# Side-chain recognition between a minibinder and an alpha/beta fold hydrolase

The starting design is a 75-residue minibinder that lays its first and third helices against a largely helical, nonpolar patch on an alpha/beta fold hydrolase from Actinomycetes. Nothing here is measured: structures and outcomes alike are computed predictions.

Target sequence: MSGPPPRQTASSRGGGRTPSQPSTQGHAMTTAGRLVWGRDTIAGAITQHGVGGTGRPVLFLHGWGLSARTYEPALRRLLAVGRRVYAPSLPGFGGTAPLAQDDVSLESYAEWVADYVHSANIDTPIDVVGHSFGGGVGIRLAHDAPDMVGRLILVNAIGGSAWRDGRGVVRPMAERPLWDWGFQLRNEVRPSRRAALAMPRIVREAVPNLARNPGVVWRVASMARAADLAIELATLRRRRLPVTVTWSDRDTVIPFSSFAALRAALGDPHSVIVSGGHGWLIDDARLFGQVLPDLFAERDDESTRLPAA

Starting design: MSDKDDDKLMRVANPFMIGLLFVIPRNPKKYFKRAQKEYEKVKAAGNPDDALLLYFLEQFIEAMKENRKELKLDE

The predicted pose of the binder on its target:
């Protein structure tokens, strides 16, 4: 059965004018690399997103309470290594319309992301980078739409539901008291030069979310705290999806036990551990730039690898 | 959740992060008033070690003012 391939070019050139010259501005814009932020209607609903760069596409999924725009310094590092970046703000955040129903789930967020990828005509499979909550959405997307995701990069992701209580007993993350959760978030806002430089972006994106969609913000926090993705992770392992896991050594929002459980379910994939807190991707874009080549490296047989010139 | 539960949370944890997660959604006017009081207290004390705290409070207060209608701060 040969399906009809799409044979129409998405960008058509109008005939009847002087022949268009080859454009060199596309190369200059790629070299200068920037994100263009805007609001578009996707499937009848307002979506805030950033798009920029050329090259192999990367989909970026942001963490709880924030927006894609919060991560702009890190997103520029993706542009700098020659990727075309798509960074939607997820429903209820960043000015993107909340989901039409009150049922907030990782499944419904993954469905929305799949619709975004299709509606934006993004070539698939696409590489996905997800931070924290966005990591959980990325896991669920890769699980539910197996042909869409070609590589998954998890940055301090939710989904490994293991937390060590004060007595040293490993418990499901959902049993962690809310004020302990809030206390660990306090550690992420420690006085530092990097925190001070990032704070205007964090506040300017987080406060409007609470103003516009307070119920969504709360429901997503509750869902992200309780997420257990062991079954989905094991499925991705069986399918041999390329997965790289990144974690930061002072992250107490996603504790080591949760990171370890997530890695174990994936079969101990390539892992990159950095120095920093839960929000290092927001406040330390230079570190993200340093680890990017390792995060996107294809596994090679060392005996066949050509030496660098 | 009662006002006393909110007060307990504010005493135990970082008010910026607790305010984002637990207090602004339920009682934005209360958090706004507390942030303003804390800002004035910290500013009046003039302790150089509190410079980042003062900066963080200012950022939250300004962001809340920019969203005054949606947060219903005047009700």
């Amino acid at each position: 059965m040969s399906g009809p391939p799409p044979r129409q070019t998405a960008s058509s050139r109008g005939g009847g004018r002087t022949p268009s010259q080859p454009s060199t501005q596309g190369h200059a814009m790629t070299t200068a690399g920037r994100l263009v932020w805007g609001r578009d209607t996707i499937a009848g609903a307002i979506t805030q997103h950033g798009v920029g760069g050329t090259g192999r596409p990367v989909l970026f999924l942001h963490g709880w309470g924030l927006s894609a725009r919060t991560y702009e310094p890190a997103l520029r590092r993706l542009l700098a290594v020659g990727r075309r970046v798509y960074a939607p703000s997820l429903p209820g955040f960043g000015g993107t319309a909340p989901l039409a129903q009150d049922d907030v789930s990782l499944e419904s967020y993954a469905e929305w992301v799949a619709d975004y990828v299709h509606s934006a005509n993004i070539d698939t499979p696409i590489d996905v980078v997800g931070h924290s909550f966005g990591g959980g959405v990325g896991i669920r997307l890769a699980h539910d739409a197996p042909d869409m995701v070609g590589r998954l990069i998890l940055v301090n992701a939710i989904g490994g539901s293991a937390w060590r209580d004060g007595r040293g007993v490993v418990r499901p993350m959902a049993e962690r008291p809310l004020w302990d959760w809030g206390f660990q978030l306090r550690n992420e806002v420690r006085p530092s030069r990097r925190a001070a430089l990032a704070m205007p972006r964090i506040v300017r994106e987080a406060v409007p979310n609470l103003a516009r969609n307070p119920g969504v913000v709360w429901r997503v926090a509750s869902m992200a705290r309780a997420a257990d993705l062991a079954i989905e992770l094991a499925t991705l392992r069986r399918r041999r999806l390329p997965v790289t896991v990144t974690w930061s050594d002072r992250d107490t929002v996603i504790p080591f036990s949760s990171f370890a459980a997530l890695r174990a379910a994936l079969g101990d994939p390539h892992s990159v551990i950095v120095s920093g807190g839960h929000g290092w991707l927001i406040d330390d874009a230079r570190l993200f730039g340093q680890v990017l080549p390792d995060l996107f490296a294809e596994r090679d047989d060392e005996s066949t690898r050509l030496p660098a010139a | 959740m009662s006002d006393k539960d909110d007060d307990k949370l504010m005493r135990v944890a970082n008010p910026f992060m607790i305010g984002l997660l637990f207090v602004i959604p339920r009682n934005p006017k209360k958090y706004f008033k507390r942030a303003q009081k804390e800002y004035e207290k910290v500013k009046a004390a003039g302790n150089p070690d509190d410079a980042l705290l003062l900066y963080f409070l200012e950022q939250f207060i300004e962001a809340m003012k920019e969203n005054r209608k949606e947060l219903k701060l005047d009700e």

On binder helix 1, L20 and I24 meet target L210, while L21 and F22 reach target W64 and W218, respectively. Helix 3, from Y55 to L71, follows the target from M199 to A211. Every residue numbered above 75 belongs to the target. Each trial changes the parent, the best design up to that point, and is judged against it.

## 1. F22K+Y55E

Predicted binding after F22K+Y55E is reduced. In the parent, F22 rests on target W218 and Y55 on target P200. Both changes replace an aromatic ring with a charge, probably a poor partner for these nonpolar surfaces, though the variant cannot be placed reliably.

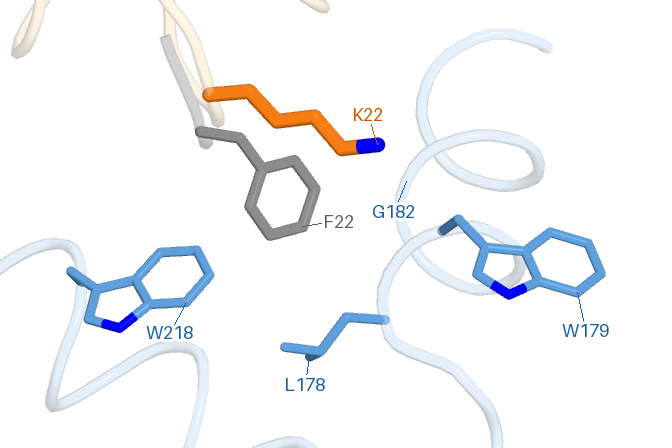
F22K near target L178, W179 and W218, with the old side chain gray, the new one orange and target residues blue. The close-ups each come from a single predicted structure, whose polar contacts are dashed; the text goes by what most predictions agree on, which may be fewer bonds.

## 2. Y55I+N67L

Introduce Y55I+N67L and what you get is a decline in predicted binding. The binder gives up the ring lying on target P200 and the amide beside P208 and A211. No dependable pose emerges, so contacts cannot show which substitution costs more.

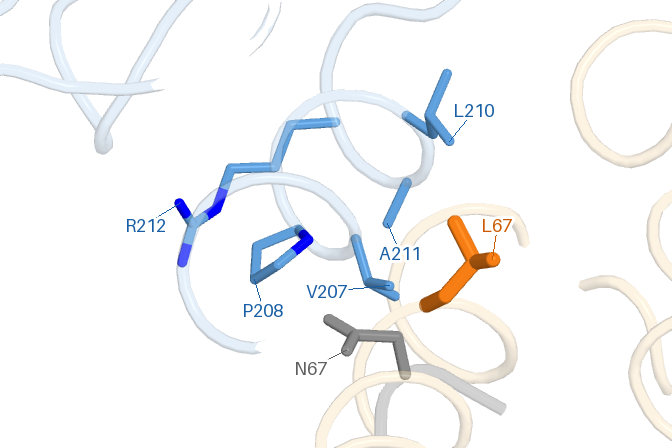
N67L beside target P208, A211 and R212.

## 3. F60L+E70D

F60L+E70D is predicted to improve binding greatly. Both binder positions keep their partners, L60 against target V203 and D70 against A211. Elsewhere, binder M17 moves from V189 to V203, L21 adds W218, and L52 reaches L197. The smaller leucine may let the helices seat more closely, although its effect is not separated from that of E70D. This variant becomes the parent.

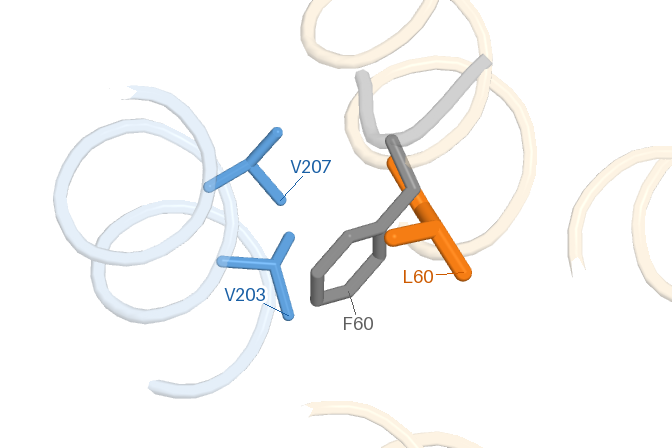
F60L beside target V203 and V207, with the two designs superimposed.

## 4. Q59G+E66K

The call for Q59G+E66K is that modelled binding is down. The parent holds target R204 through a hydrogen bond from Q59 and a salt bridge from E66. Glycine only grazes P200 and V203, and lysine, sharing the arginine's charge, finds no lasting partner. Losing that polar pairing plausibly contributes, as may glycine's tendency to loosen helices.

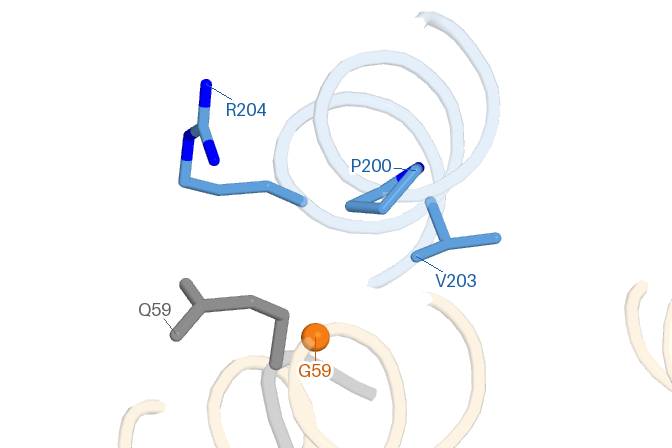
Q59G with target P200, V203 and R204.

## 5. D6N+F56Y+M64Q

Evaluated computationally, D6N+F56Y+M64Q hurts binding badly. In the parent, D6 touches target R193, M64 brushes V207, and F56 sits on M199, P200 and V203. Burying a tyrosine hydroxyl at that last site could be costly, but the variant's placement is too uncertain to tell.

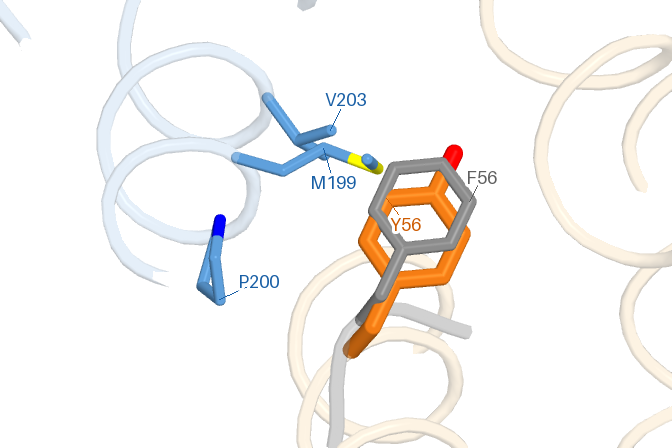
F56Y among target M199, P200 and V203.

## 6. M64W+L71N

Expected binding after M64W+L71N is sharply reduced. Binder position 64, previously just within reach of target V207, acquires a bulky ring, while position 71 trades the leucine covering A211 for a polar amide. Crowding and lost nonpolar contact are both possible causes, with no trustworthy pose to distinguish them.

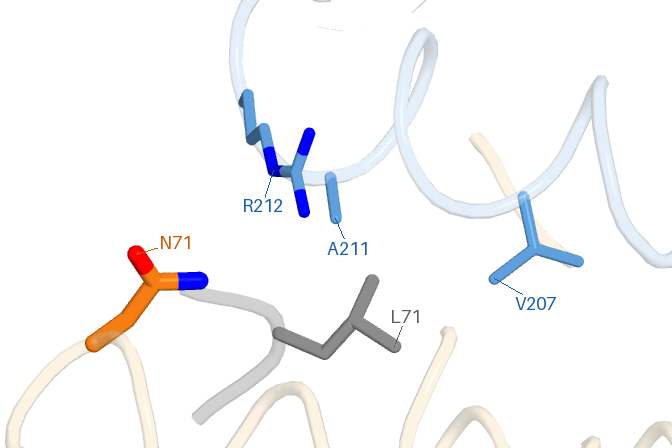
L71N overlaid on the parent's pose, near target V207, A211 and R212.

## 7. L21K+F56L

Introduce L21K+F56L and predicted binding declines steeply. The parent's L21 lies against target W64 and W218, a hydrophobic setting likely to disfavor a charge. Leucine at binder position 56 also offers less surface to M199, P200 and V203. How the variant would sit remains unresolved.

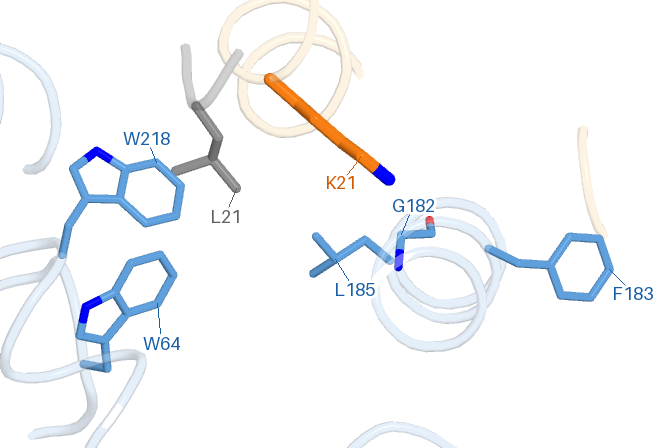
L21K overlaid on the parent's pose, near target W64, F183 and W218.

## 8. F56W+D70T

F56W+D70T is expected to impair binding. Binder W56 retains target M199, P200 and V203 and adds a hydrogen bond to the M199 backbone, while T70 still meets A211. These local contacts do not explain the decline. Binder L20 does leave L210, perhaps reflecting a small adjustment around the larger ring.

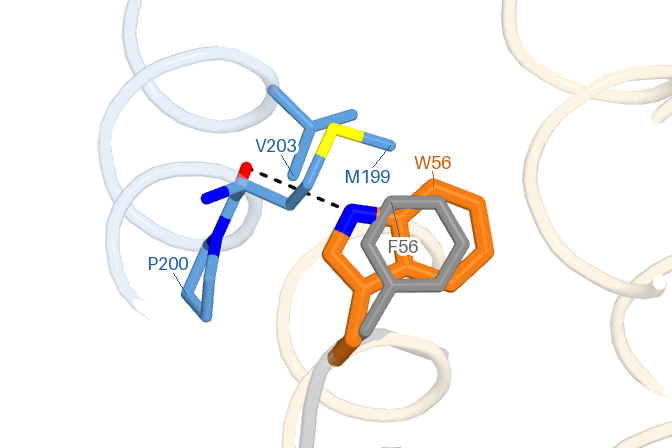
F56W against target M199, P200 and V203.

## 9. I18L+L60F

For I18L+L60F, the prediction is that binding is far down. Binder position 18 lets go of target R186, and the restored F60 meets V207 instead of V203. The binder shifts, gaining a salt bridge from D70 to R212 but pulling L9, M17 and L52 off A196, V203 and L197. Together with trial 3, this suggests leucine fits position 60 better, though neither trial isolates it.

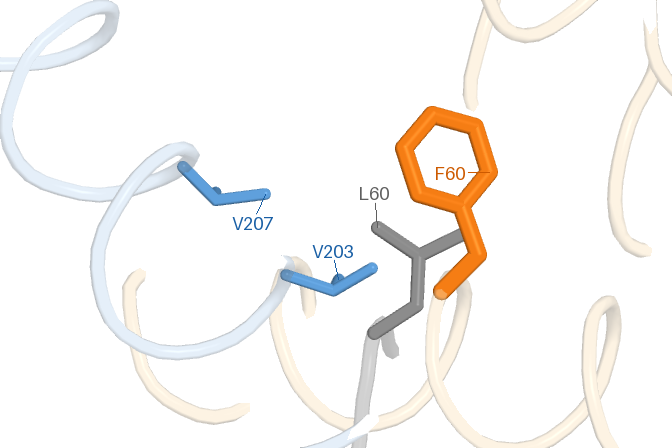
L60F beside target V203 and V207.

## 10. F56N+Q59N

When modelled, F56N+Q59N hurts binding severely. Binder N59 preserves the hydrogen bond to target R204, but N56 keeps only M199 from the phenylalanine's footprint. The pose moves, and binder M17, L21 and L52 lose V203, W218 and L197. A small amide seems a poor substitute for a broad nonpolar ring here.

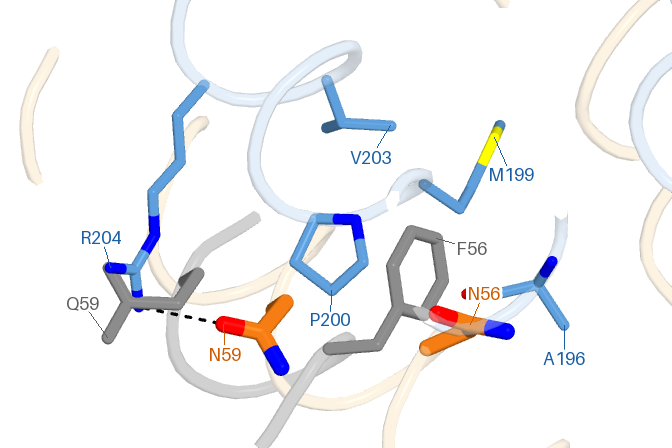
F56N+Q59N with target M199, P200, V203 and R204.

## 11. M10F+A13R

Computed binding after M10F+A13R is greatly reduced. The parent's flexible M10 spreads across target V189, R190, P191, A196 and M199, whereas the stiffer phenylalanine reaches only V189. Binder A13 touches M199, but the long, charged arginine makes no stable contact. Both replacements appear mismatched to this surface.

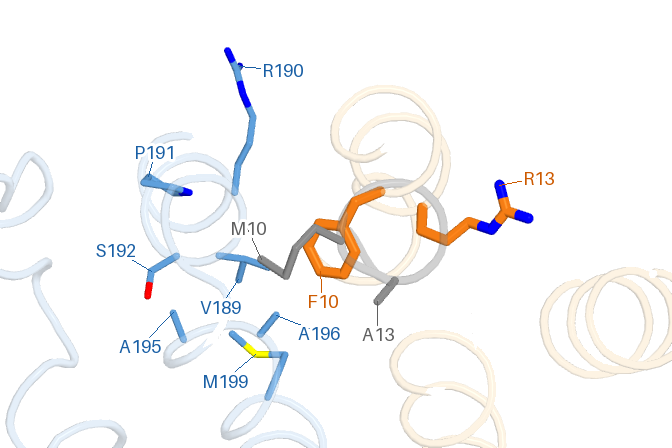
M10F+A13R near target V189, P191, A196 and M199.

## 12. L9F+I24M

Introduce L9F+I24M and the result is an improvement in predicted binding. Binder F9 keeps target A196 and extends to M199, while M24 reaches L210, which the parent's I24 does not hold steadily. Binder N14 also gains a hydrogen bond to the V189 backbone. Longer nonpolar reach at either position could account for the gain, and both changes pass into the new parent.

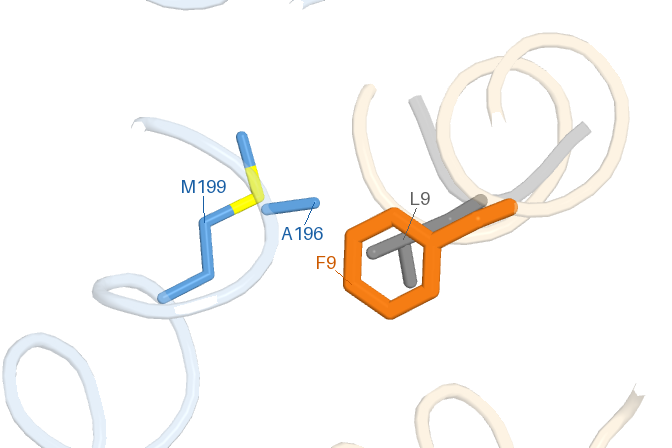
L9F beside target A196 and M199.

## 13. N14D+M17R+D70H

N14D+M17R+D70H is predicted to impair binding heavily. The parent's N14 bonds to the target V189 backbone, M17 nestles against M199, I202 and V203, and D70 touches A211 and R212. Aspartate lacks asparagine's side-chain hydrogen bond donor, and arginine brings charge to a nonpolar site. Either could matter, but no convincing pose is available to check.

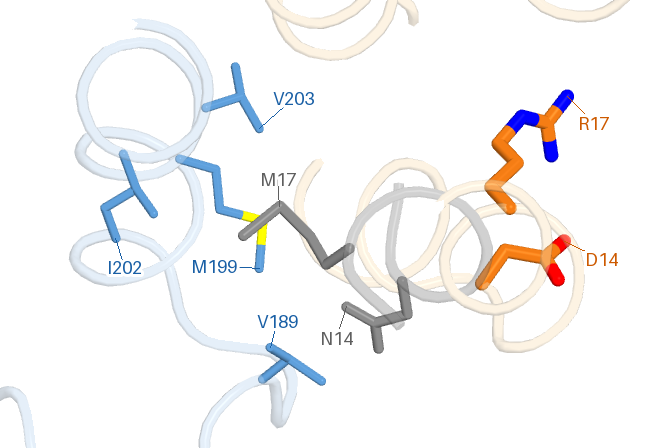
N14D+M17R overlaid on the parent's pose, near target V189, M199, I202 and V203.

## 14. I18L+Q59Y+E62D

The call for I18L+Q59Y+E62D is that expected binding is down substantially. Binder L18 and Y59 keep target R186 and P200, while D62 loses a glancing contact with R204. Binder A63 also leaves R204, and the salt bridge from E66 disappears. As in trial 4, disengaging this arginine may be part of the cost.

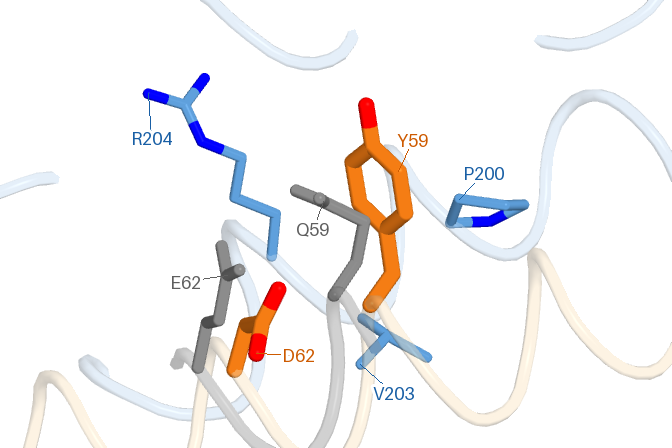
Q59Y+E62D with target P200, V203 and R204.

## 15. F9V+I18T+F56L

Evaluated in the model, F9V+I18T+F56L hurts binding markedly. Binder V9 merely skims target A196, where phenylalanine covers both A196 and M199. T18 and L56 retain their partners, but hydrogen bonds from binder N14 to V189 and N67 to R212 vanish. Shrinking three side chains together probably leaves a looser fit.

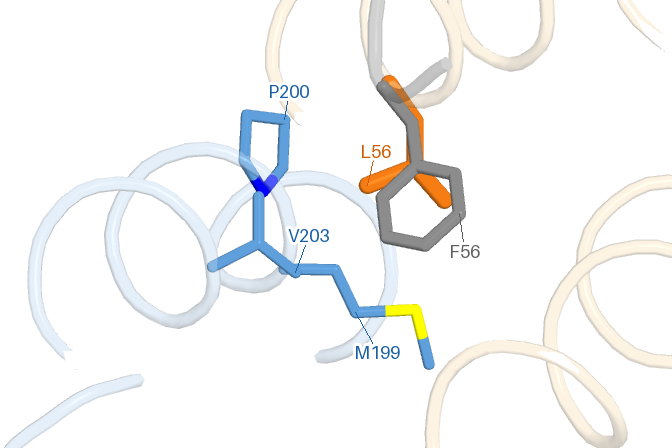
F56L against target M199, P200 and V203.

## 16. D6L+D49G+D70Y

Predicted binding after D6L+D49G+D70Y is improved. Binder L6 gives up a salt bridge to target R193 but stays against that residue and adds S192. Y70 keeps A211 and R212, and loop position 49 has no persistent target contact before or after. Larger, less polar surfaces may help, though the contacts single out no one change. All three are carried forward.

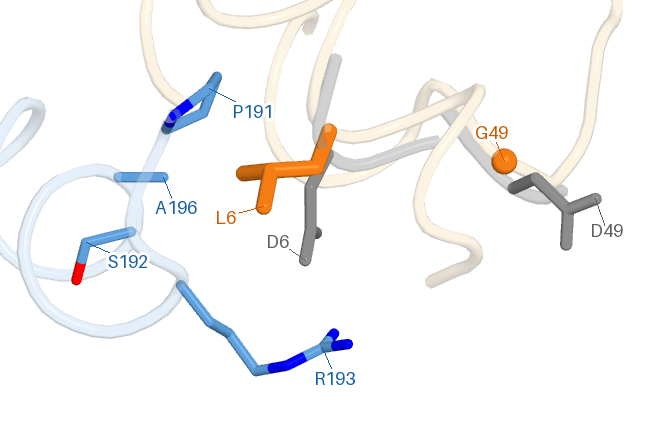
D6L+D49G, with target P191, S192, R193 and A196 drawn.

## What the target asks of a binder

The best design overall carries D6L+L9F+I24M+D49G+F60L+E70Y relative to the start. It ranks far above the starting design, and its interface is predicted with confidence.

Final design: MSDKDLDKFMRVANPFMIGLLFVMPRNPKKYFKRAQKEYEKVKAAGNPGDALLLYFLEQLIEAMKENRKYLKLDE

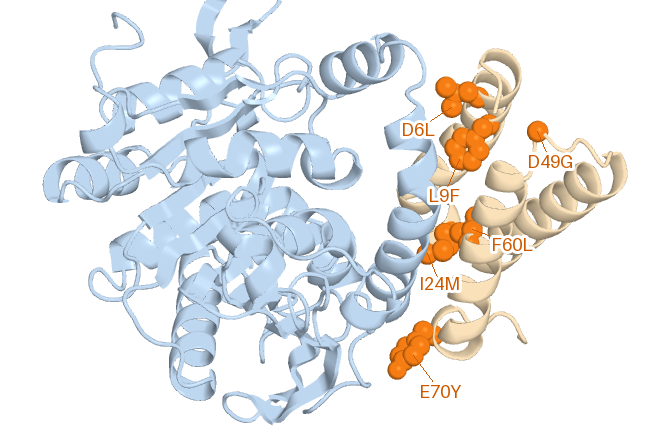
The final complex, with the target pale blue, the binder pale orange and side chains that differ from the start as orange spheres.

The predictions favor a nonpolar face spanning two helices, although every preference is inferred from combined changes. At its center, binder F9, M10, M17 and F56 gather around target M199, with L60 on V203. Phenylalanine suits positions 9 and 56, flexible methionine suits 10 and 17, and leucine suits 60. Further along, hydrophobic L20 and M24 cover target L210, and L21 meets target W64 and W218.

Polar groups are favored where they have partners: binder E66 pairs with target R204, and N67 with R212. Toward the ends of the interface, L6 and Y70 offer uncharged packing surfaces beside target arginines.

The predictions argue against charge at binder positions 13, 17, 21 and 22, aromatic bulk at 10 or 60, replacing F56, and releasing target R204.